The binder, a nanobody, covers a helix and the neighboring strand and loops of an HMA domain-containing protein from Lupinus. This surface mixes nonpolar patches with polar and charged side chains. All structures and effects described here come from a structure prediction model, and real binding may differ.

Target sequence: MKLKIVIKVAMHCPKCRTKAFQIVASANGVTSVGLEGEEKDKVIVIGDGVDPVKLVNCLRKKVGKSDIITLAEAK

Starting nanobody: QVQLVESGGGLVQSGDSLRLSCTASGRIDSSYTMGWYRQAPGKRRELVADILYSGTALYADSVKGRFTISRDNTKDTVYLQMNSLKPEDTAVYYCNAINLRTDREYWGKGTQVTVSS

Predicted structure:
């Protein structure tokens, strides 16, 4: 099932955003990564078979406070 | 140590295209993410695009569909193709490189892009 996941990540510097980008882009099933929000703190993940809990836990461990904002089936 | 040199900036009209280049003086191996940031007068520096060694790219919403980032790992160079430029794209554009193993960050001096209406 293809998912669109929006994750709010505490990342206030280029280094932190780059780490988050690499983590998300390297996750199994991810096909697209984007940034949203006025503060560029929302990572948009699109993928098939992505494990959102594993992804958030990795971001929490390696980057900072991370919370799933939305989780929806992608078209 | 890595030094980054940007080129390709200039004054153009709304709707025009520009291509920016950034070449690293040091070796850029697979540990490096490269990217472009921009800073307009009175604003903080913001991400435009980031690219992994693999070629996987991340774009800010405001430029998605108009800008394309690419890299040539054999030349240690990153490019930003900017199409359909708008006055809002006026800024100093900075190249960066971040080593994900060491957390070292390198920044270029910037190149001015000015888009007139």
């Amino acid at each position: 099932m293809k998912l669109k996941i929006v994750i709010k990540v505490a990342m206030h510097c280029p280094k932190c955003r780059t780490k988050a980008f690499q983590i998300v882009a390297s996750a199994n099933g991810v096909t697209s990564v984007g940034l949203e929000g006025e503060e560029k703190d929302k990572v948009i993940v699109i993928g098939d078979g992505v494990d959102p809990v594993k992804l958030v836990n990795c971001l929490r461990k390696k980057v900072g406070k991370s919370d799933i904002i939305t989780l929806a089936e992608a078209k | 140590q890595v030094q980054l040199v940007e080129s390709g900036g200039g004054l153009v009209q709304s709707g025009d295209s520009l291509r920016l280049s950034c070449t690293a003086s040091g070796r850029i191996d697979s540990s490096y993410t490269m990217g472009w940031y921009r800073q307009a007068p009175g604003k903080r520096r913001e991400l435009v695009a980031d690219i992994l060694y693999s070629g996987t790219a991340l774009y800010a919403d405001s430029v998605k569909g108009r800008f394309t980032i690419s890299r040539d790992n054999t030349k240690d160079t990153v490019y930003l193709q900017m199409n359909s430029l708008k006055p809002e794209d006026t800024a100093v554009y900075y190249c960066n490189a971040i080593n994900l193993r060491t957390d070292r960050e390198y920044w270029g001096k910037g190149t001015q892009v000015t888009v007139s209406s």

Residues are numbered sequentially along each chain, without an antibody numbering scheme. Every substitution is in the binder, and each variant is made from and compared with the running best, initially the starting nanobody.

## Variant 1

I98F, in CDR3, is predicted to destabilize the complex strongly. The original isoleucine rests against target P14, K15 and T18, whereas the variant cannot be placed reliably on the target. The rigid aromatic ring may fit this spot poorly.

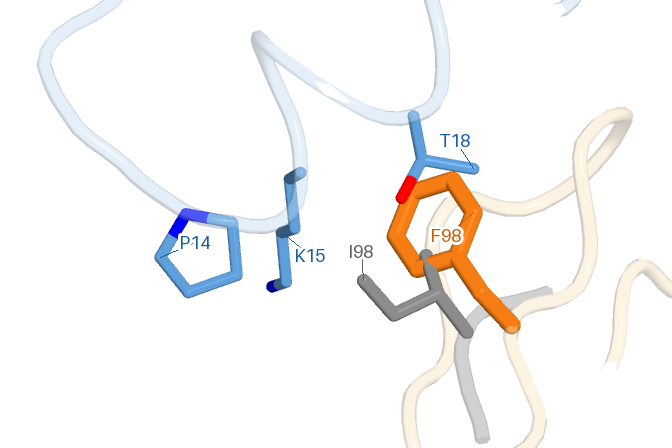
I98F is shown with target P14, K15 and T18, with the old side chain in gray, the new one in orange and target residues in blue. The close-ups each come from a single predicted structure, whose polar contacts are dashed; the discussion ignores those that don't recur across predictions.

## Variant 2

The CDR2 substitutions I51Y, A57G and Y59K are together strongly disfavored by the calculation. The original residues only graze the target: I51 at F21, A57 at F21 and V33, and Y59 at L35. No dependable binding geometry emerges. These marginal contacts do not explain the loss, which might reflect a disturbed loop shape.

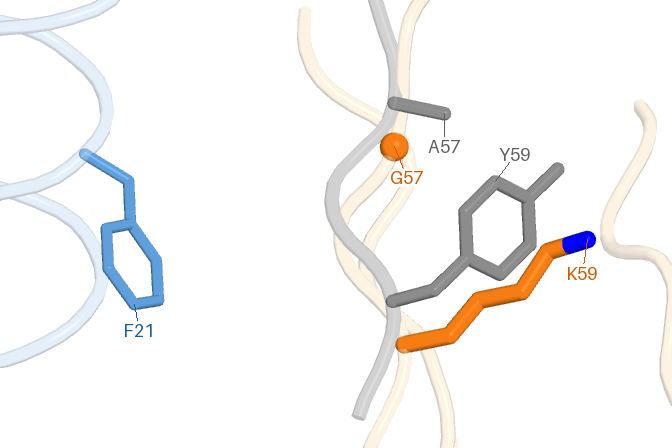
Y59K and A57G are shown with target F21.

## Variant 3

L58W, also in CDR2, is predicted to destabilize the complex greatly. The leucine lies between helix and strand, against target F21, V33, G34 and L35. With tryptophan the binder's position becomes uncertain, suggesting that this nonpolar patch cannot accommodate the much larger ring system.

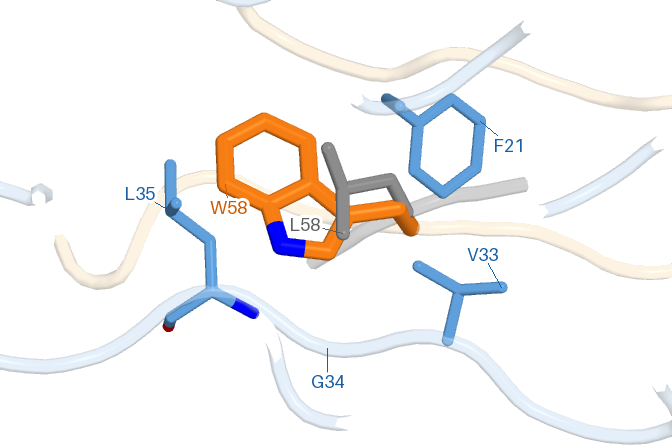
L58W is shown with target F21, V33, G34 and L35.

## Variant 4

The calculation strongly disfavors I98M. As with phenylalanine, the isoleucine's contacts with target P14, K15 and T18 give way to an unreliable model. Methionine is nonpolar and flexible, so the site appears to need a particular shape as well as hydrophobicity.

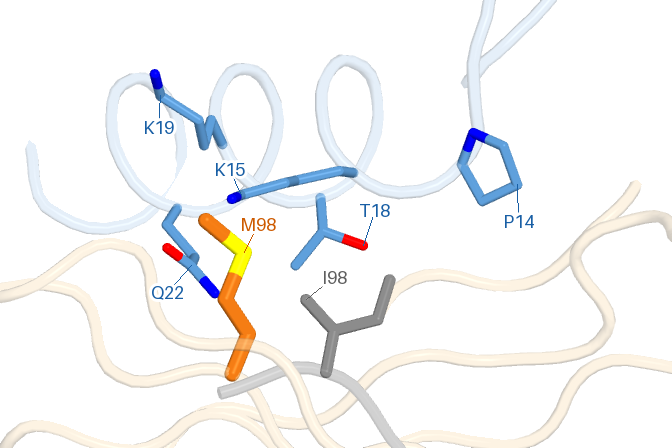
I98M is shown with target P14, K15, T18, K19 and Q22.

## Variant 5

T33V, in CDR1, leaves predicted stability essentially unchanged and is not kept. Replacing a hydroxyl with a methyl preserves contact with target T18 and adds target F21. Elsewhere, binder D103 gains a backbone hydrogen bond with target K15, while binder D50 loses its hydrogen bond to T18. These changes may offset each other.

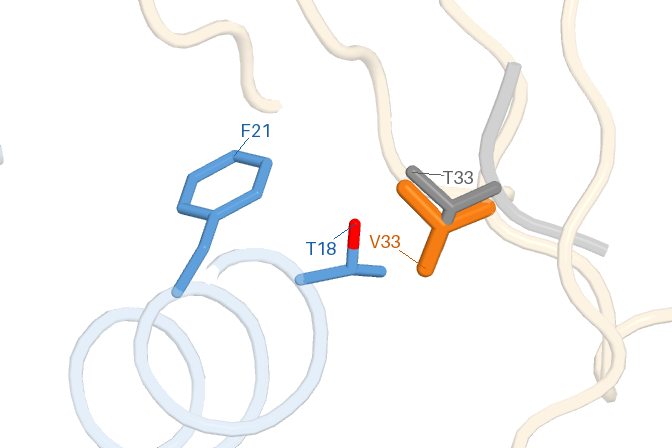
T33V is shown with target T18 and F21.

## Variant 6

D103H, in CDR3, is predicted to destabilize the complex. The aspartate forms a salt bridge with target K19, whereas histidine only brushes target K15. Losing a negative charge beside these lysines is the likely cost.

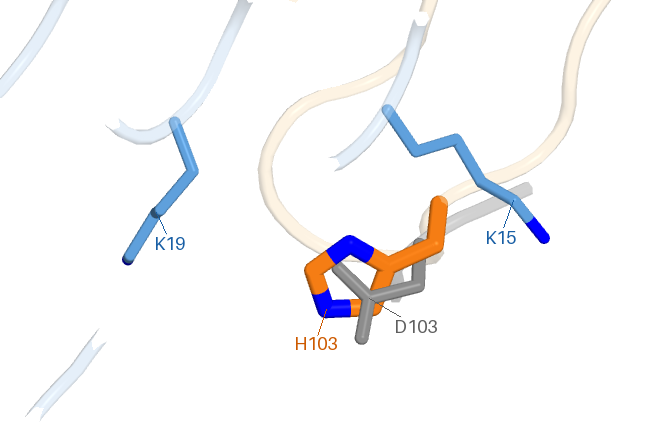
D103H is shown with target K15 and K19.

## Variant 7

D50N, in CDR2, is heavily disfavored by the calculation. The aspartate hydrogen-bonds to target T18 and lies against F21, but the asparagine variant finds no well-defined placement. Because the two side chains are similar in size, the charge or hydrogen-bonding pattern probably matters.

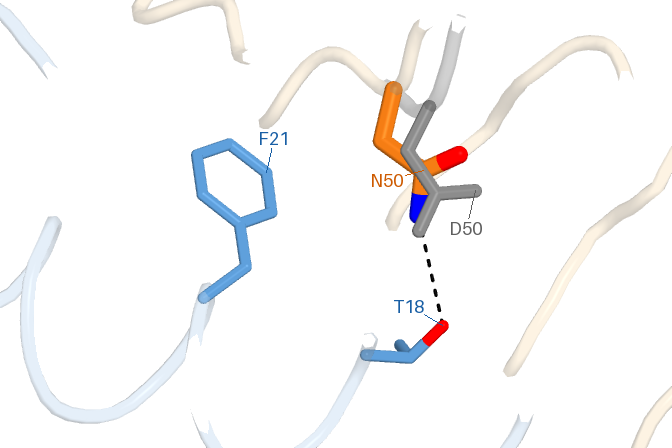
D50N is shown with target T18 and F21.

## Variant 8

Together, T33V, L52I and L100F are predicted to stabilize the complex, and this variant becomes the running best. Binder V33 extends from target T18 to F21 and Q22. In CDR2, I52 keeps target F21 and trades Q22 for A25. In CDR3, F100 retains target Q22 but loses T18.

The backbone hydrogen bond between binder D103 and target K15 appears again. Binder Y37 loses contact with target P14, binder T56 with F21, and binder D50 loses its hydrogen bond to T18. A better nonpolar fit along the helix may outweigh these losses, although no single substitution can be credited from this variant.

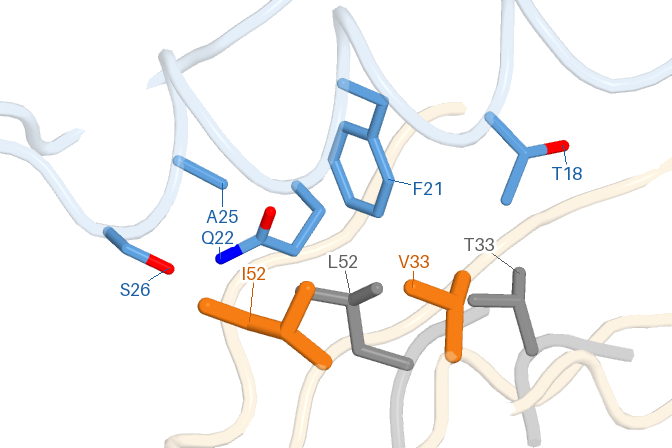
L52I and T33V are shown with target T18, F21, Q22, A25 and S26.

## Variant 9

In the new background, D50N is predicted to destabilize the complex strongly. Both aspartate and asparagine touch target F21, so the contacts do not explain the difference. The running best already lacks the hydrogen bond to target T18, which points toward the charge as the important feature.

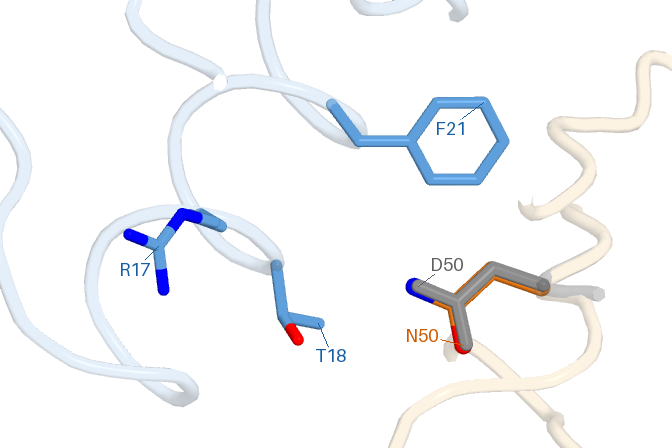
D50N is shown with target R17, T18 and F21.

## Variant 10

F100L, which restores the starting residue, is favored by the calculation. Where phenylalanine meets only target Q22, leucine reaches T18, K19 and Q22, apparently following the helix surface more closely. Binder D50 also gains a salt bridge with target R17, consistent with a need for its charge. The running best now carries only T33V and L52I, so the earlier gain probably arose despite L100F.

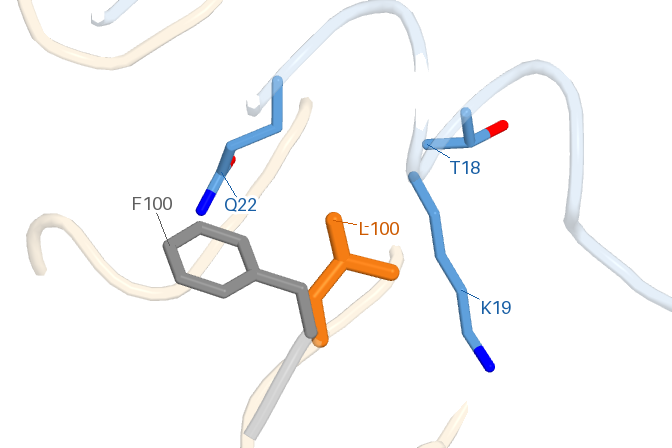
F100L is shown with target T18, K19 and Q22.

## Variant 11

I98F is predicted to destabilize the complex relative to this running best. The ring keeps the isoleucine's contacts with target K15 and T18 and adds K19, but binder L100 loses T18. The larger side chain may gain its reach at its neighbor's expense.

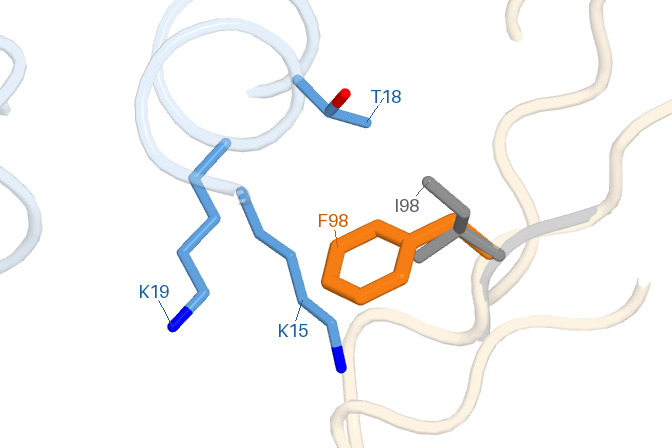
I98F is shown with target K15, T18 and K19.

## Variant 12

The combination of I52L, T56F and I98F is disfavored by the calculation. L52 keeps target F21 and exchanges A25 for Q22. In CDR2, where T56 meets only target A25, F56 also spreads over target F21, V30, T31, S32 and V33. F98 again adds target K19.

Target K15 gains hydrogen bonds from binder Y37 and N96 and a salt bridge with binder E105. However, binder V33 loses target F21 and Q22, and binder L100 loses T18. The new contacts seem not to compensate for a poorer fit on the helix. Since I98F is disfavored alone, the effects of the other two substitutions remain unresolved.

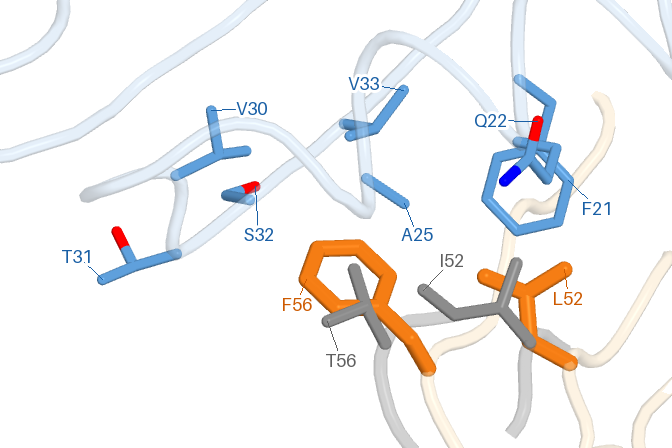
T56F and I52L are shown with target F21, Q22, A25, V30, T31, S32 and V33.

## Variant 13

S30F and Y32G in CDR1, combined with I51P in CDR2, are predicted to destabilize the complex severely. Binder S30 and Y32 lightly touch target Q22, and I51 skims target F21. The variant has no trustworthy bound arrangement. Glycine loosens a backbone and proline constrains it, so altered loop structure is plausible, but the substitutions cannot be separated.

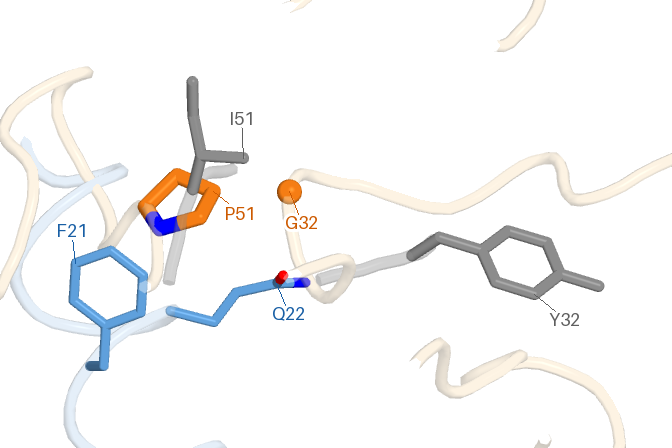
I51P and Y32G are shown with target F21 and Q22, with the variant laid onto the earlier design's pose.

## Variant 14

The calculation strongly disfavors L58I. In the running best, leucine contacts target F21, G34 and L35; isoleucine keeps F21 and L35 but exchanges G34 for target V33. This small shift does not readily explain so large a penalty. Taken with L58W, it suggests that both size and branching matter here.

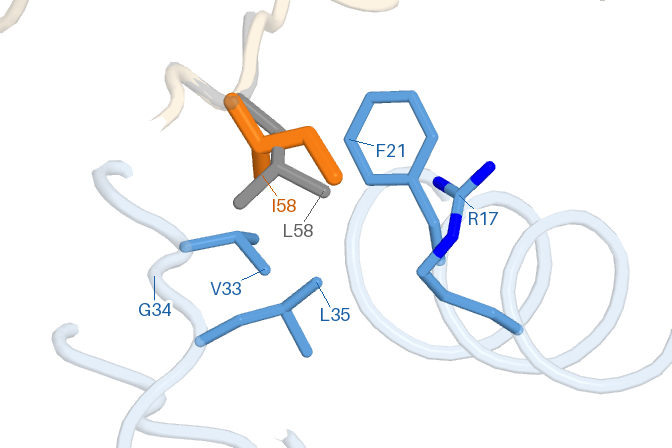
L58I is shown with target R17, F21, V33, G34 and L35.

## Variant 15

T56I is predicted to stabilize the complex and is carried into the running best. Threonine and isoleucine both rest against target A25, so no new contact accounts for the gain. Isoleucine keeps the β-branch while replacing the hydroxyl with hydrocarbon, which may better suit the alanine's methyl group.

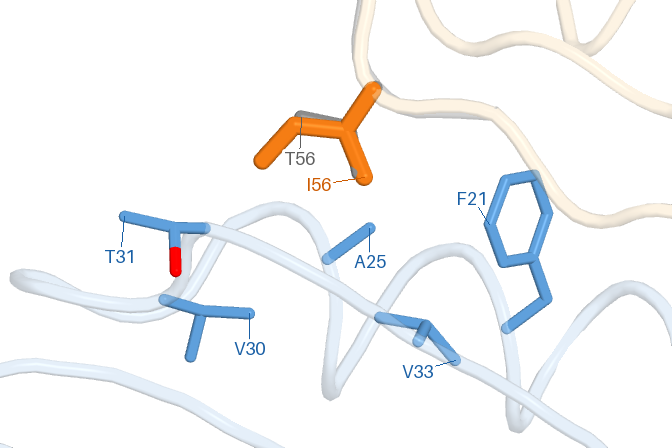
T56I is shown with target F21, A25, V30, T31 and V33.

## Variant 16

With I56 in place, I98F is disfavored by the calculation. Phenylalanine adds target K19 to the contacts with K15 and T18, and binder E105 gains a salt bridge with K15. Binder L100, however, loses T18, and the backbone hydrogen bond between binder D103 and K15 disappears. The ring again seems to disturb the neighboring CDR3 residues.

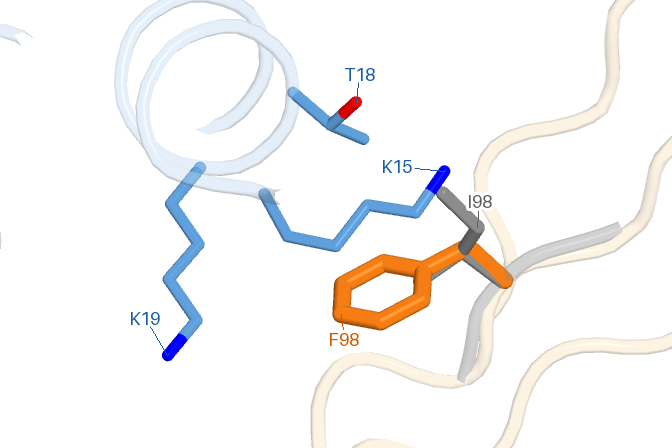
I98F is shown with target K15, T18 and K19.

## Final design

The best design overall is variant 15, carrying T33V, L52I and T56I. The calculation favors it strongly over the starting nanobody and models its interface with confidence.

Final sequence: QVQLVESGGGLVQSGDSLRLSCTASGRIDSSYVMGWYRQAPGKRRELVADIIYSGIALYADSVKGRFTISRDNTKDTVYLQMNSLKPEDTAVYYCNAINLRTDREYWGKGTQVTVSS

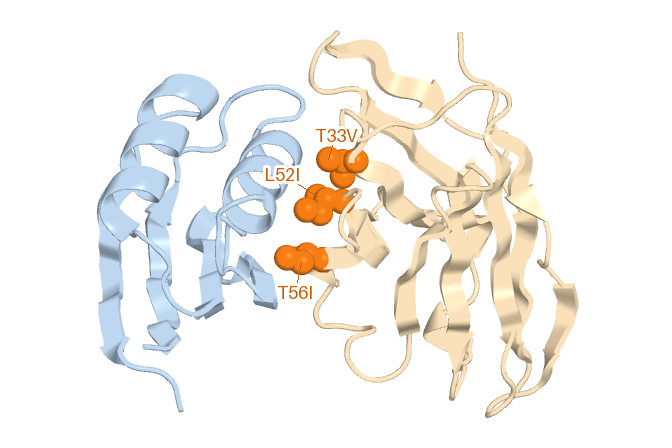
The whole final complex is shown with the target in pale blue, the binder in pale orange and the side chains that differ from the start as orange spheres.

## What the target wants from a binder

The predictions favor aliphatic side chains along the target helix. Binder V33, I52 and I56 together cover target T18, F21, Q22 and A25, although the valine is neutral alone and L52I is never tested alone. Binder L58 bridges target F21 and the strand at V33, G34 and L35, and leucine is much preferred there to isoleucine or tryptophan. In CDR3, the predictions favor isoleucine at 98, against target K15 and T18, and leucine at 100, against T18, K19 and Q22.

Around this core, they favor acidic residues facing the target's basic ones. Binder D50 pairs with target R17, and aspartate is preferred to histidine at binder 103, near target K15 and K19. The final model also has a salt bridge from binder D61 to target K40, a hydrogen bond from binder Y37 to R17, and a backbone hydrogen bond between binder S30 and target Q22, none tested in isolation.

The predictions argue against aromatic rings at binder 58, 98 and 100, methionine at 98, and removing the charge at 50 or 103. They also disfavor the combined changes that put glycine or proline into CDR1 and CDR2. On this surface, side-chain shape appears to matter more than reaching additional target residues.